# Fitting a nanobody to an anti-anti-sigma factor

A phenylalanine sits right beside a second one on a helix of the anti-anti-sigma factor from Stenotrophobium rhamnosiphilum, our target. Around it lies a mostly helical site, edged by loops. The binder is a 120-residue nanobody.

Target sequence: MANSMTTLPTTLSFSTVSALLPQADTLIASGALDLSGVTRADSAGISLLLELNRRAQARGVQLRMTGANEQIRSLLSFFGLDEILTLA

Starting nanobody: QVQLVETGGGLVQAGGSLRLSCAASGNISSILVTGWFRQAPGKQRELVAAILDAVFTRYADSVKGRFTISRDNTKGSVYLQMNSLKPEDTAVYYCAAAARGGSLKSYTYWGRGTQVTVSS

Backbone model:
């Protein structure tokens, strides 16, 4: 089990998302995605979360996103994305 | 510091269209979400539409299908296209912006507003 990318960067943005996409299968492998280290996200960061969720669904897995702080949760809820994503 | 300036308001007959513009100046890189709010006389200010960057949008139910929020990626200007206008859309429309890391409950930056009046 390669675990080098279990900790997401503090900012999910265009500059950090491009390095994460090639590791999508590793990030979703456990069925959980730890957001506790993420403090900020832009549209690219949110698009990454949606893409990871889509890939997990294609494999029959409900991806659980854990540890989101209030700012991240508020942003997702404001745009109705907490209805698509599973925030634990 | 961010300054927001709304333009494009005016008087229009019911069924007509207007396009509002929100120009931002100052430290515009600090803006995460831009929204349009409106306040009619004697009513509370309400969110009309909001946009995150140029991708994710939210609309009040009363304007869905009639209004479209958009953002010019190069200038960062935000627009509200208002079609099929009704007298109940009459209000002062405000552009507002939430900073990165800030709260969406209380937008940090506000314009002075532009009047939209829809006559029957």
């Amino acid at each position: 089990m390669a675990n080098s990318m279990t900790t997401l960067p503090t900012t999910l943005s265009f500059s950090t998302v491009s390095a994460l996409l090639p590791q999508a299968d590793t990030l979703i492998a456990s069925g959980a995605l730890d957001l506790s280290g993420v403090t900020r996200a832009d549209s690219a960061g949110i698009s990454l979360l949606l893409e990871l969720n889509r890939r997990a669904q294609a494999r029959g897995v409900q991806l659980r996103m854990t540890g989101a702080n209030e700012q991240i949760r508020s942003l997702l809820s404001f745009f109705g994305l907490d209805e698509i994503l599973t925030l634990a | 510091q961010v300054q927001l300036v709304e333009t494009g308001g005016g008087l229009v007959q019911a069924g007509g269209s207007l396009r509002l513009s929100c120009a931002a100046s100052g430290n515009i890189s600090s803006i995460l979400v831009t929204g349009w709010f409106r306040q009619a006389p004697g009513k509370q200010r309400e969110l009309v539409a909001a946009i995150l960057d140029a991708v994710f949008t939210r609309y009040a139910d009363s304007v869905k299908g009639r209004f479209t929020i958009s953002r010019d990626n190069t200038k960062g200007s935000v627009y509200l296209q208002m079609n099929s206008l009704k007298p109940e859309d009459t209000a002062v429309y405000y552009c507002a912006a939430a900073a990165r890391g800030g709260s969406l409950k209380s937008y940090t930056y506000w314009g002075r507003g532009t009047q939209v009046t829809v006559s029957s």

Every structure and binding change here comes from computation, and none from experiment. Residues are numbered sequentially along each chain, without an antibody numbering scheme.

The neighboring phenylalanines are the target's F78 and F79. Each mutation is made in the nanobody and compared with the baseline, the best design so far.

## K105->R

Mutant K105->R is predicted to preserve affinity. Neither lysine nor arginine at this CDR3 position keeps a steady contact with the target, and the charge stays the same. The baseline keeps lysine.

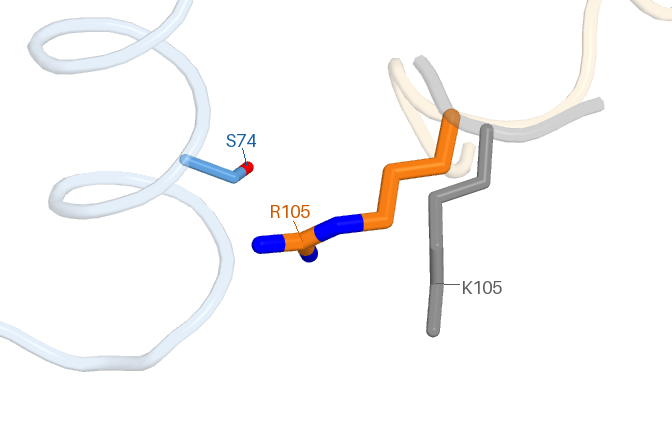
K105->R near the target's S74, with the old side chain in gray, the new one in orange and target residues in blue. The close-ups each come from a single predicted structure, whose polar contacts are dashed; the discussion ignores those that don't recur across predictions.

## V33->A

With V33->A built in, the target is expected to find the nanobody a looser partner. Valine in CDR1 rests against the target's F79, whereas alanine has no lasting contact. The shorter side chain probably leaves the ring less covered, and valine stays.

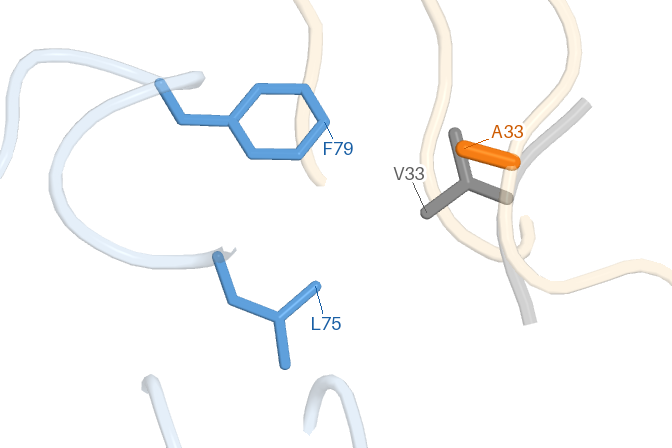
V33->A with the target's L75 and F79.

## L104->N

Predicted affinity after L104->N falls sharply. This CDR3 leucine lies against the target's L75 and F78, and with asparagine the model cannot place the nanobody reliably. A polar amide is probably a poor match for those greasy neighbors. Leucine is retained.

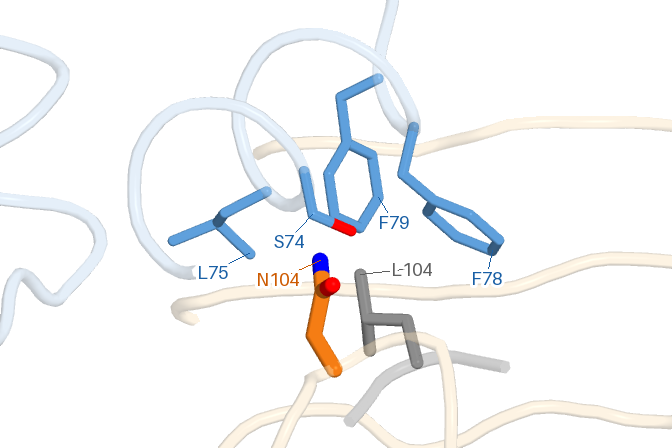
L104->N overlaid on the baseline pose, with the target's S74, L75, F78 and F79.

## L52->T

The computed consequence of L52->T is much weaker binding. Leucine in CDR2 sits against the target's S43 and F79, while the threonine mutant has no dependable docking position. Shorter and more polar, threonine may fail to fill that space, so the baseline stands.

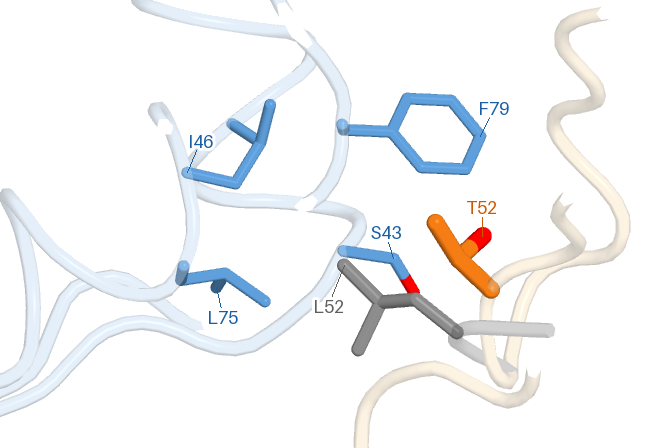
L52->T with the target's S43, I46, L75 and F79.

## F56->L

Modelled engagement of the target wanes greatly with F56->L. The CDR2 phenylalanine spans the target's S43, I46, L50, F79 and L81, but leucine reaches only I46 and F79. The nanobody's D53 also no longer sits near the like charge of the target's D42, with no evident payoff. Hydrophobicity alone seems insufficient here, and the ring stays.

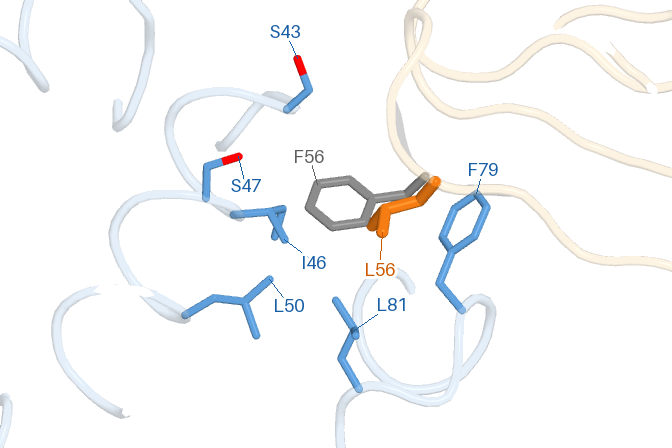
F56->L with the target's S43, I46, S47, L50, F79 and L81.

## D53->L

Mutant D53->L is predicted to lower affinity severely. Although uncomfortably near the target's negative D42, this CDR2 aspartate nestles against the target's S43 and hydrogen-bonds to both its side chain and its backbone. Leucine's side chain cannot form such bonds, which may be why the mutant's placement is uncertain. Aspartate remains.

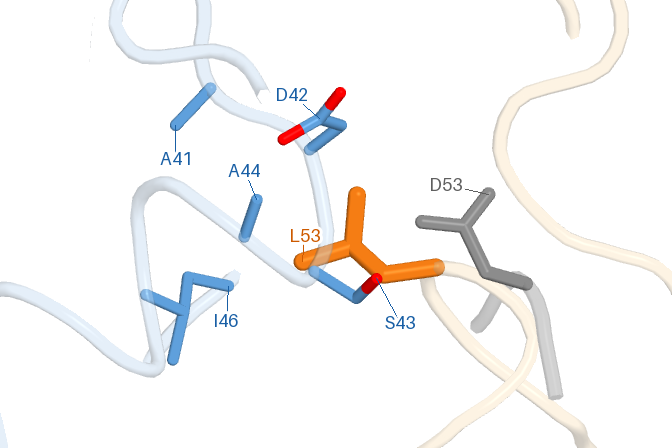
D53->L overlaid on the baseline pose, with target residues including D42 and S43.

## L32->N

Put L32->N into the nanobody, and the model makes it a far looser partner. The CDR1 leucine touches the target's D42 and L75, while asparagine yields no trustworthy complex. Losing nonpolar cover over L75 is a plausible cause, and the mutation is dropped.

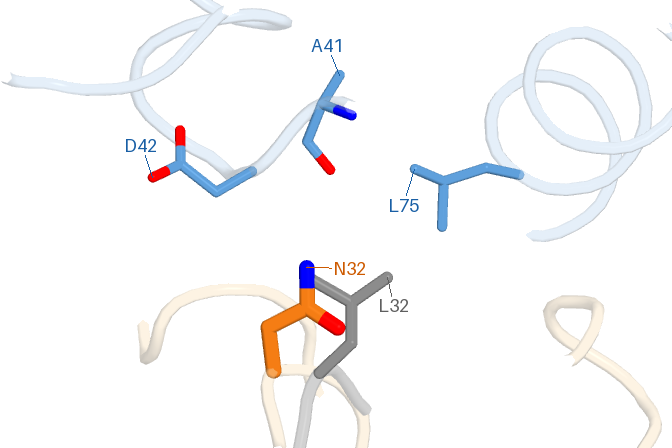
L32->N overlaid on the baseline pose, with the target's A41, D42 and L75.

## D53->N

Affinity after D53->N is predicted to be greatly reduced. Asparagine is about the size of aspartate and removes the charge near the target's D42, yet no convincing pose emerges. Swapping an acceptor oxygen for a donor group might upset the bonds to the target's S43, but the contacts cannot settle this. The baseline is unchanged.

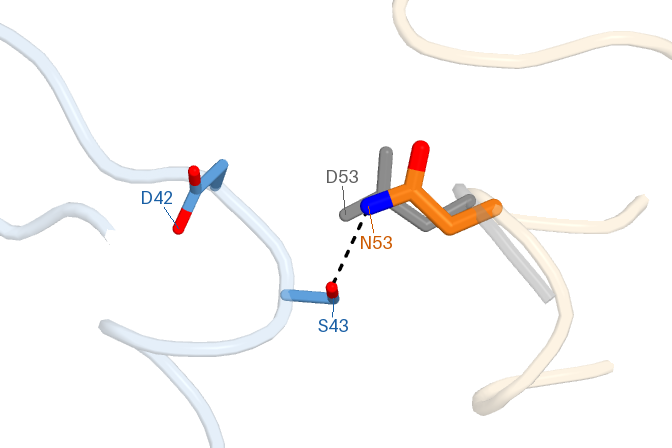
D53->N with the target's D42 and S43.

## F56->S

The expected consequence of F56->S is weakened binding. Of the ring's partners, serine keeps only the target's F79. Elsewhere, the nanobody's A50 picks up F79 and its L52 picks up I46, while its D53 leaves the target's D42 and loses the bond to the S43 backbone.

This rearrangement may soften the loss, though the contacts do not clearly explain why serine costs less than leucine. Phenylalanine stays.

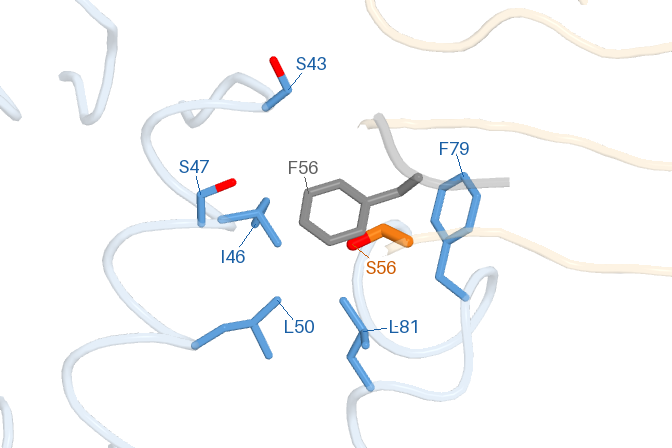
F56->S with the target's S43, I46, S47, L50, F79 and L81.

## A54->D

Engagement of the target is predicted to intensify with A54->D. Neither alanine nor aspartate at this CDR2 position holds a steady contact with the target, so the contacts offer no explanation. An effect on loop shape is possible but unproven. D54 joins the baseline.

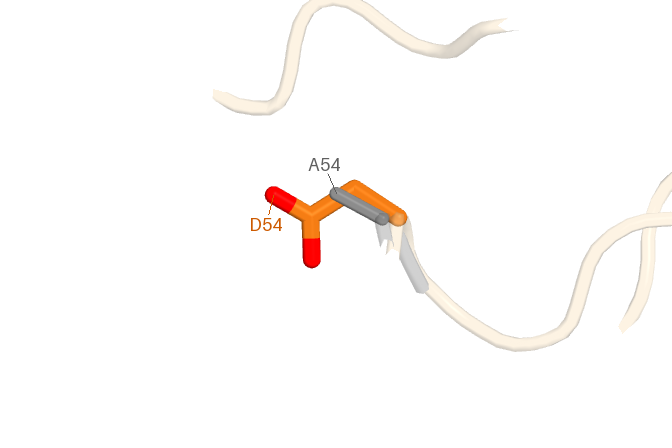
A54->D, with no target residue close enough to be drawn.

## L104->N, with D54 present

On this baseline, L104->N is again computed to lower affinity steeply. Leucine still meets the target's L75 and F78, and asparagine again leaves the docking unresolved. D54 apparently cannot make up for the lost nonpolar contact, so leucine is kept.

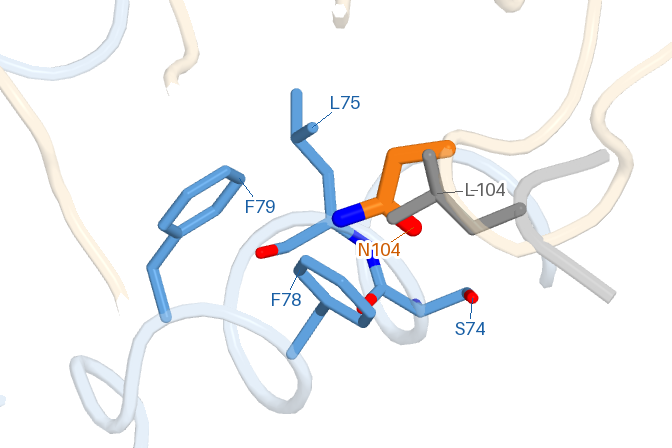
L104->N overlaid on the baseline pose, with the target's S74, L75, F78 and F79.

## L52->N

If L52->N is introduced, the target is predicted to hold the nanobody far more loosely. Leucine now touches the target's L75 as well as S43 and F79, whereas the asparagine mutant cannot be positioned with confidence. Together with threonine, this suggests that smaller polar residues suit the spot badly. L52 stays.

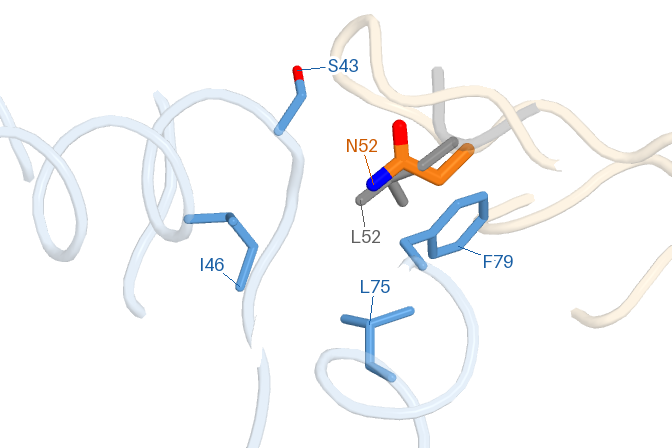
L52->N overlaid on the baseline pose, with the target's S43, I46, L75 and F79.

## I51->F

Modelled affinity after I51->F is reduced. Both isoleucine and phenylalanine at this CDR2 position only graze the target's F79, so the contacts do not account for the drop. The larger ring may fit less well within the nanobody itself, and it is not adopted.

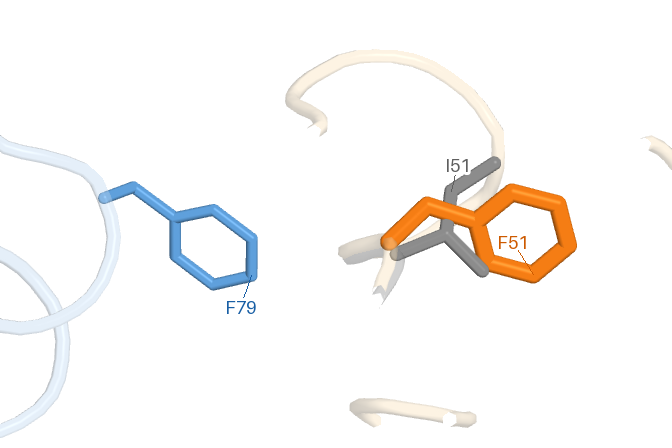
I51->F with the target's F79.

## D53->Q

The predicted consequence of D53->Q is roughly preserved binding. Glutamine keeps the contact and hydrogen bonds with the target's S43, and lies against D42 without a like charge. The nanobody's R100 also gains a salt bridge to D42, yet there is no net benefit.

A negative charge therefore seems dispensable here. Glutamine's extra reach may allow a bonding geometry that asparagine could not manage on the earlier baseline. Aspartate is carried forward.

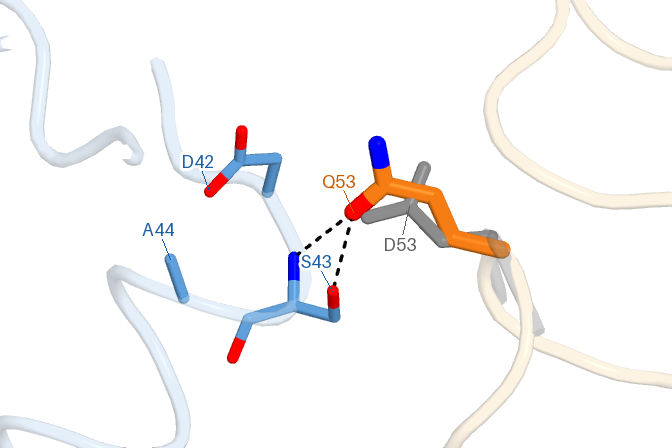
D53->Q with the target's D42, S43 and A44.

## G102->Q

Computed engagement of the target persists about unchanged with G102->Q. Glycine in CDR3 only brushes the target's Q71, and glutamine does the same. The added side chain seems to find nothing to grip, so the baseline keeps glycine.

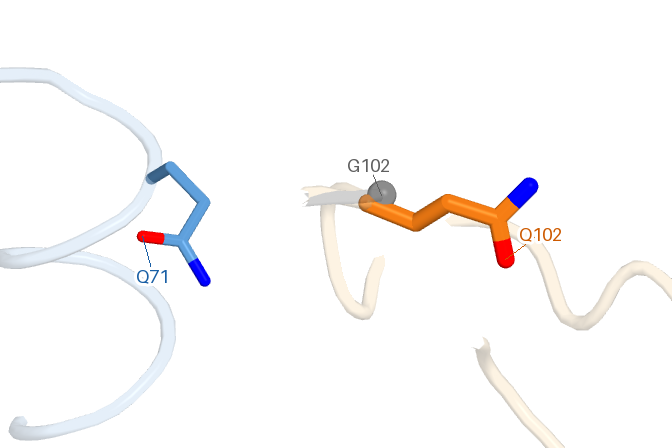
G102->Q with the target's Q71.

## G102->P

Mutant G102->P is predicted to enhance affinity. Where glycine skimmed the target's Q71, proline settles against S74, L75 and F78. Its compact nonpolar ring suits that surface and may also stiffen the loop, which glutamine would do far less.

The interface shifts, too. The backbone hydrogen bond to the target's Q71 passes from the nanobody's G101 to its R100, while its V33 loses the target's F79 and its L104 loses L75. P102 enters the baseline.

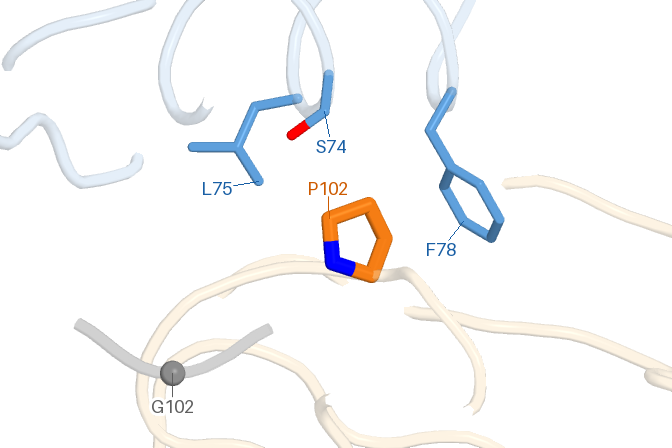
G102->P with the target's S74, L75 and F78, the old binder overlaid on the new pose.

## R100->Y

With R100->Y added, the target is expected to find the nanobody a tighter partner. This CDR3 arginine sits near the target's R40, another positive charge. Tyrosine removes that pairing, keeps the backbone hydrogen bond to the target's Q71 and adds side-chain contact with it. Either less repulsion or better packing could explain the gain, and Y100 is kept.

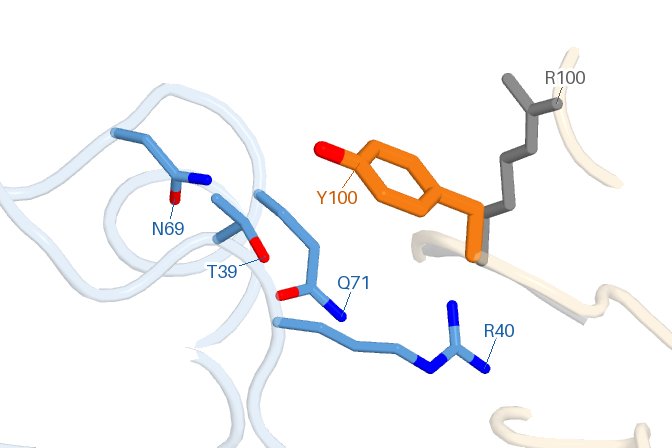
R100->Y with the target's T39, R40, N69 and Q71.

## The resulting nanobody

The best design combines A54->D, G102->P and R100->Y. Its predicted binding is far better than that of the starting nanobody, and its interface is modelled with confidence.

Final sequence: QVQLVETGGGLVQAGGSLRLSCAASGNISSILVTGWFRQAPGKQRELVAAILDDVFTRYADSVKGRFTISRDNTKGSVYLQMNSLKPEDTAVYYCAAAAYGPSLKSYTYWGRGTQVTVSS

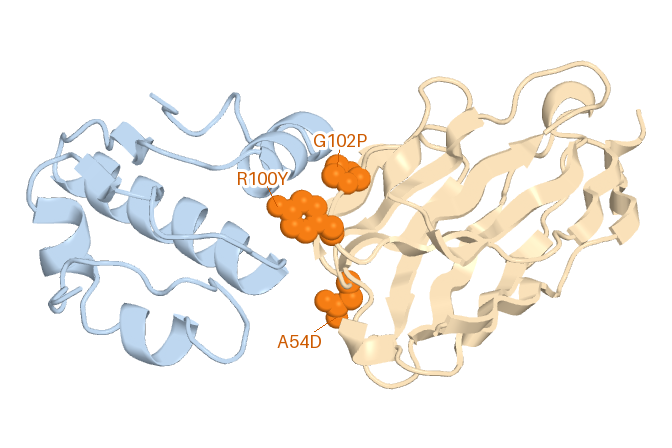
The final complex, with the target in pale blue, the nanobody in pale orange and the side chains that differ from the start as orange spheres.

## What this target wants

The predictions favor nonpolar cover over the target's L75, F78 and F79. The nanobody supplies it through leucines at 32 and 52, proline at 102 and a broad aromatic ring at 56, which also reaches the target's I46, L50 and L81. Its L47, A50 and R58 meet F78 as well, though none was varied. V33 and L104 mattered before proline arrived, but neither holds a steady contact in the final model.

At the polar edge, the models favor aspartate or glutamine at nanobody position 53, hydrogen-bonded to the target's S43. They prefer tyrosine to arginine at 100, beside the target's R40 and Q71, and aspartate to alanine at 54, for reasons that remain unclear.

The changes they disfavor are smaller side chains at 33 and 56, small polar replacements for the leucines at 32, 52 and 104, leucine or asparagine at 53, and phenylalanine at 51.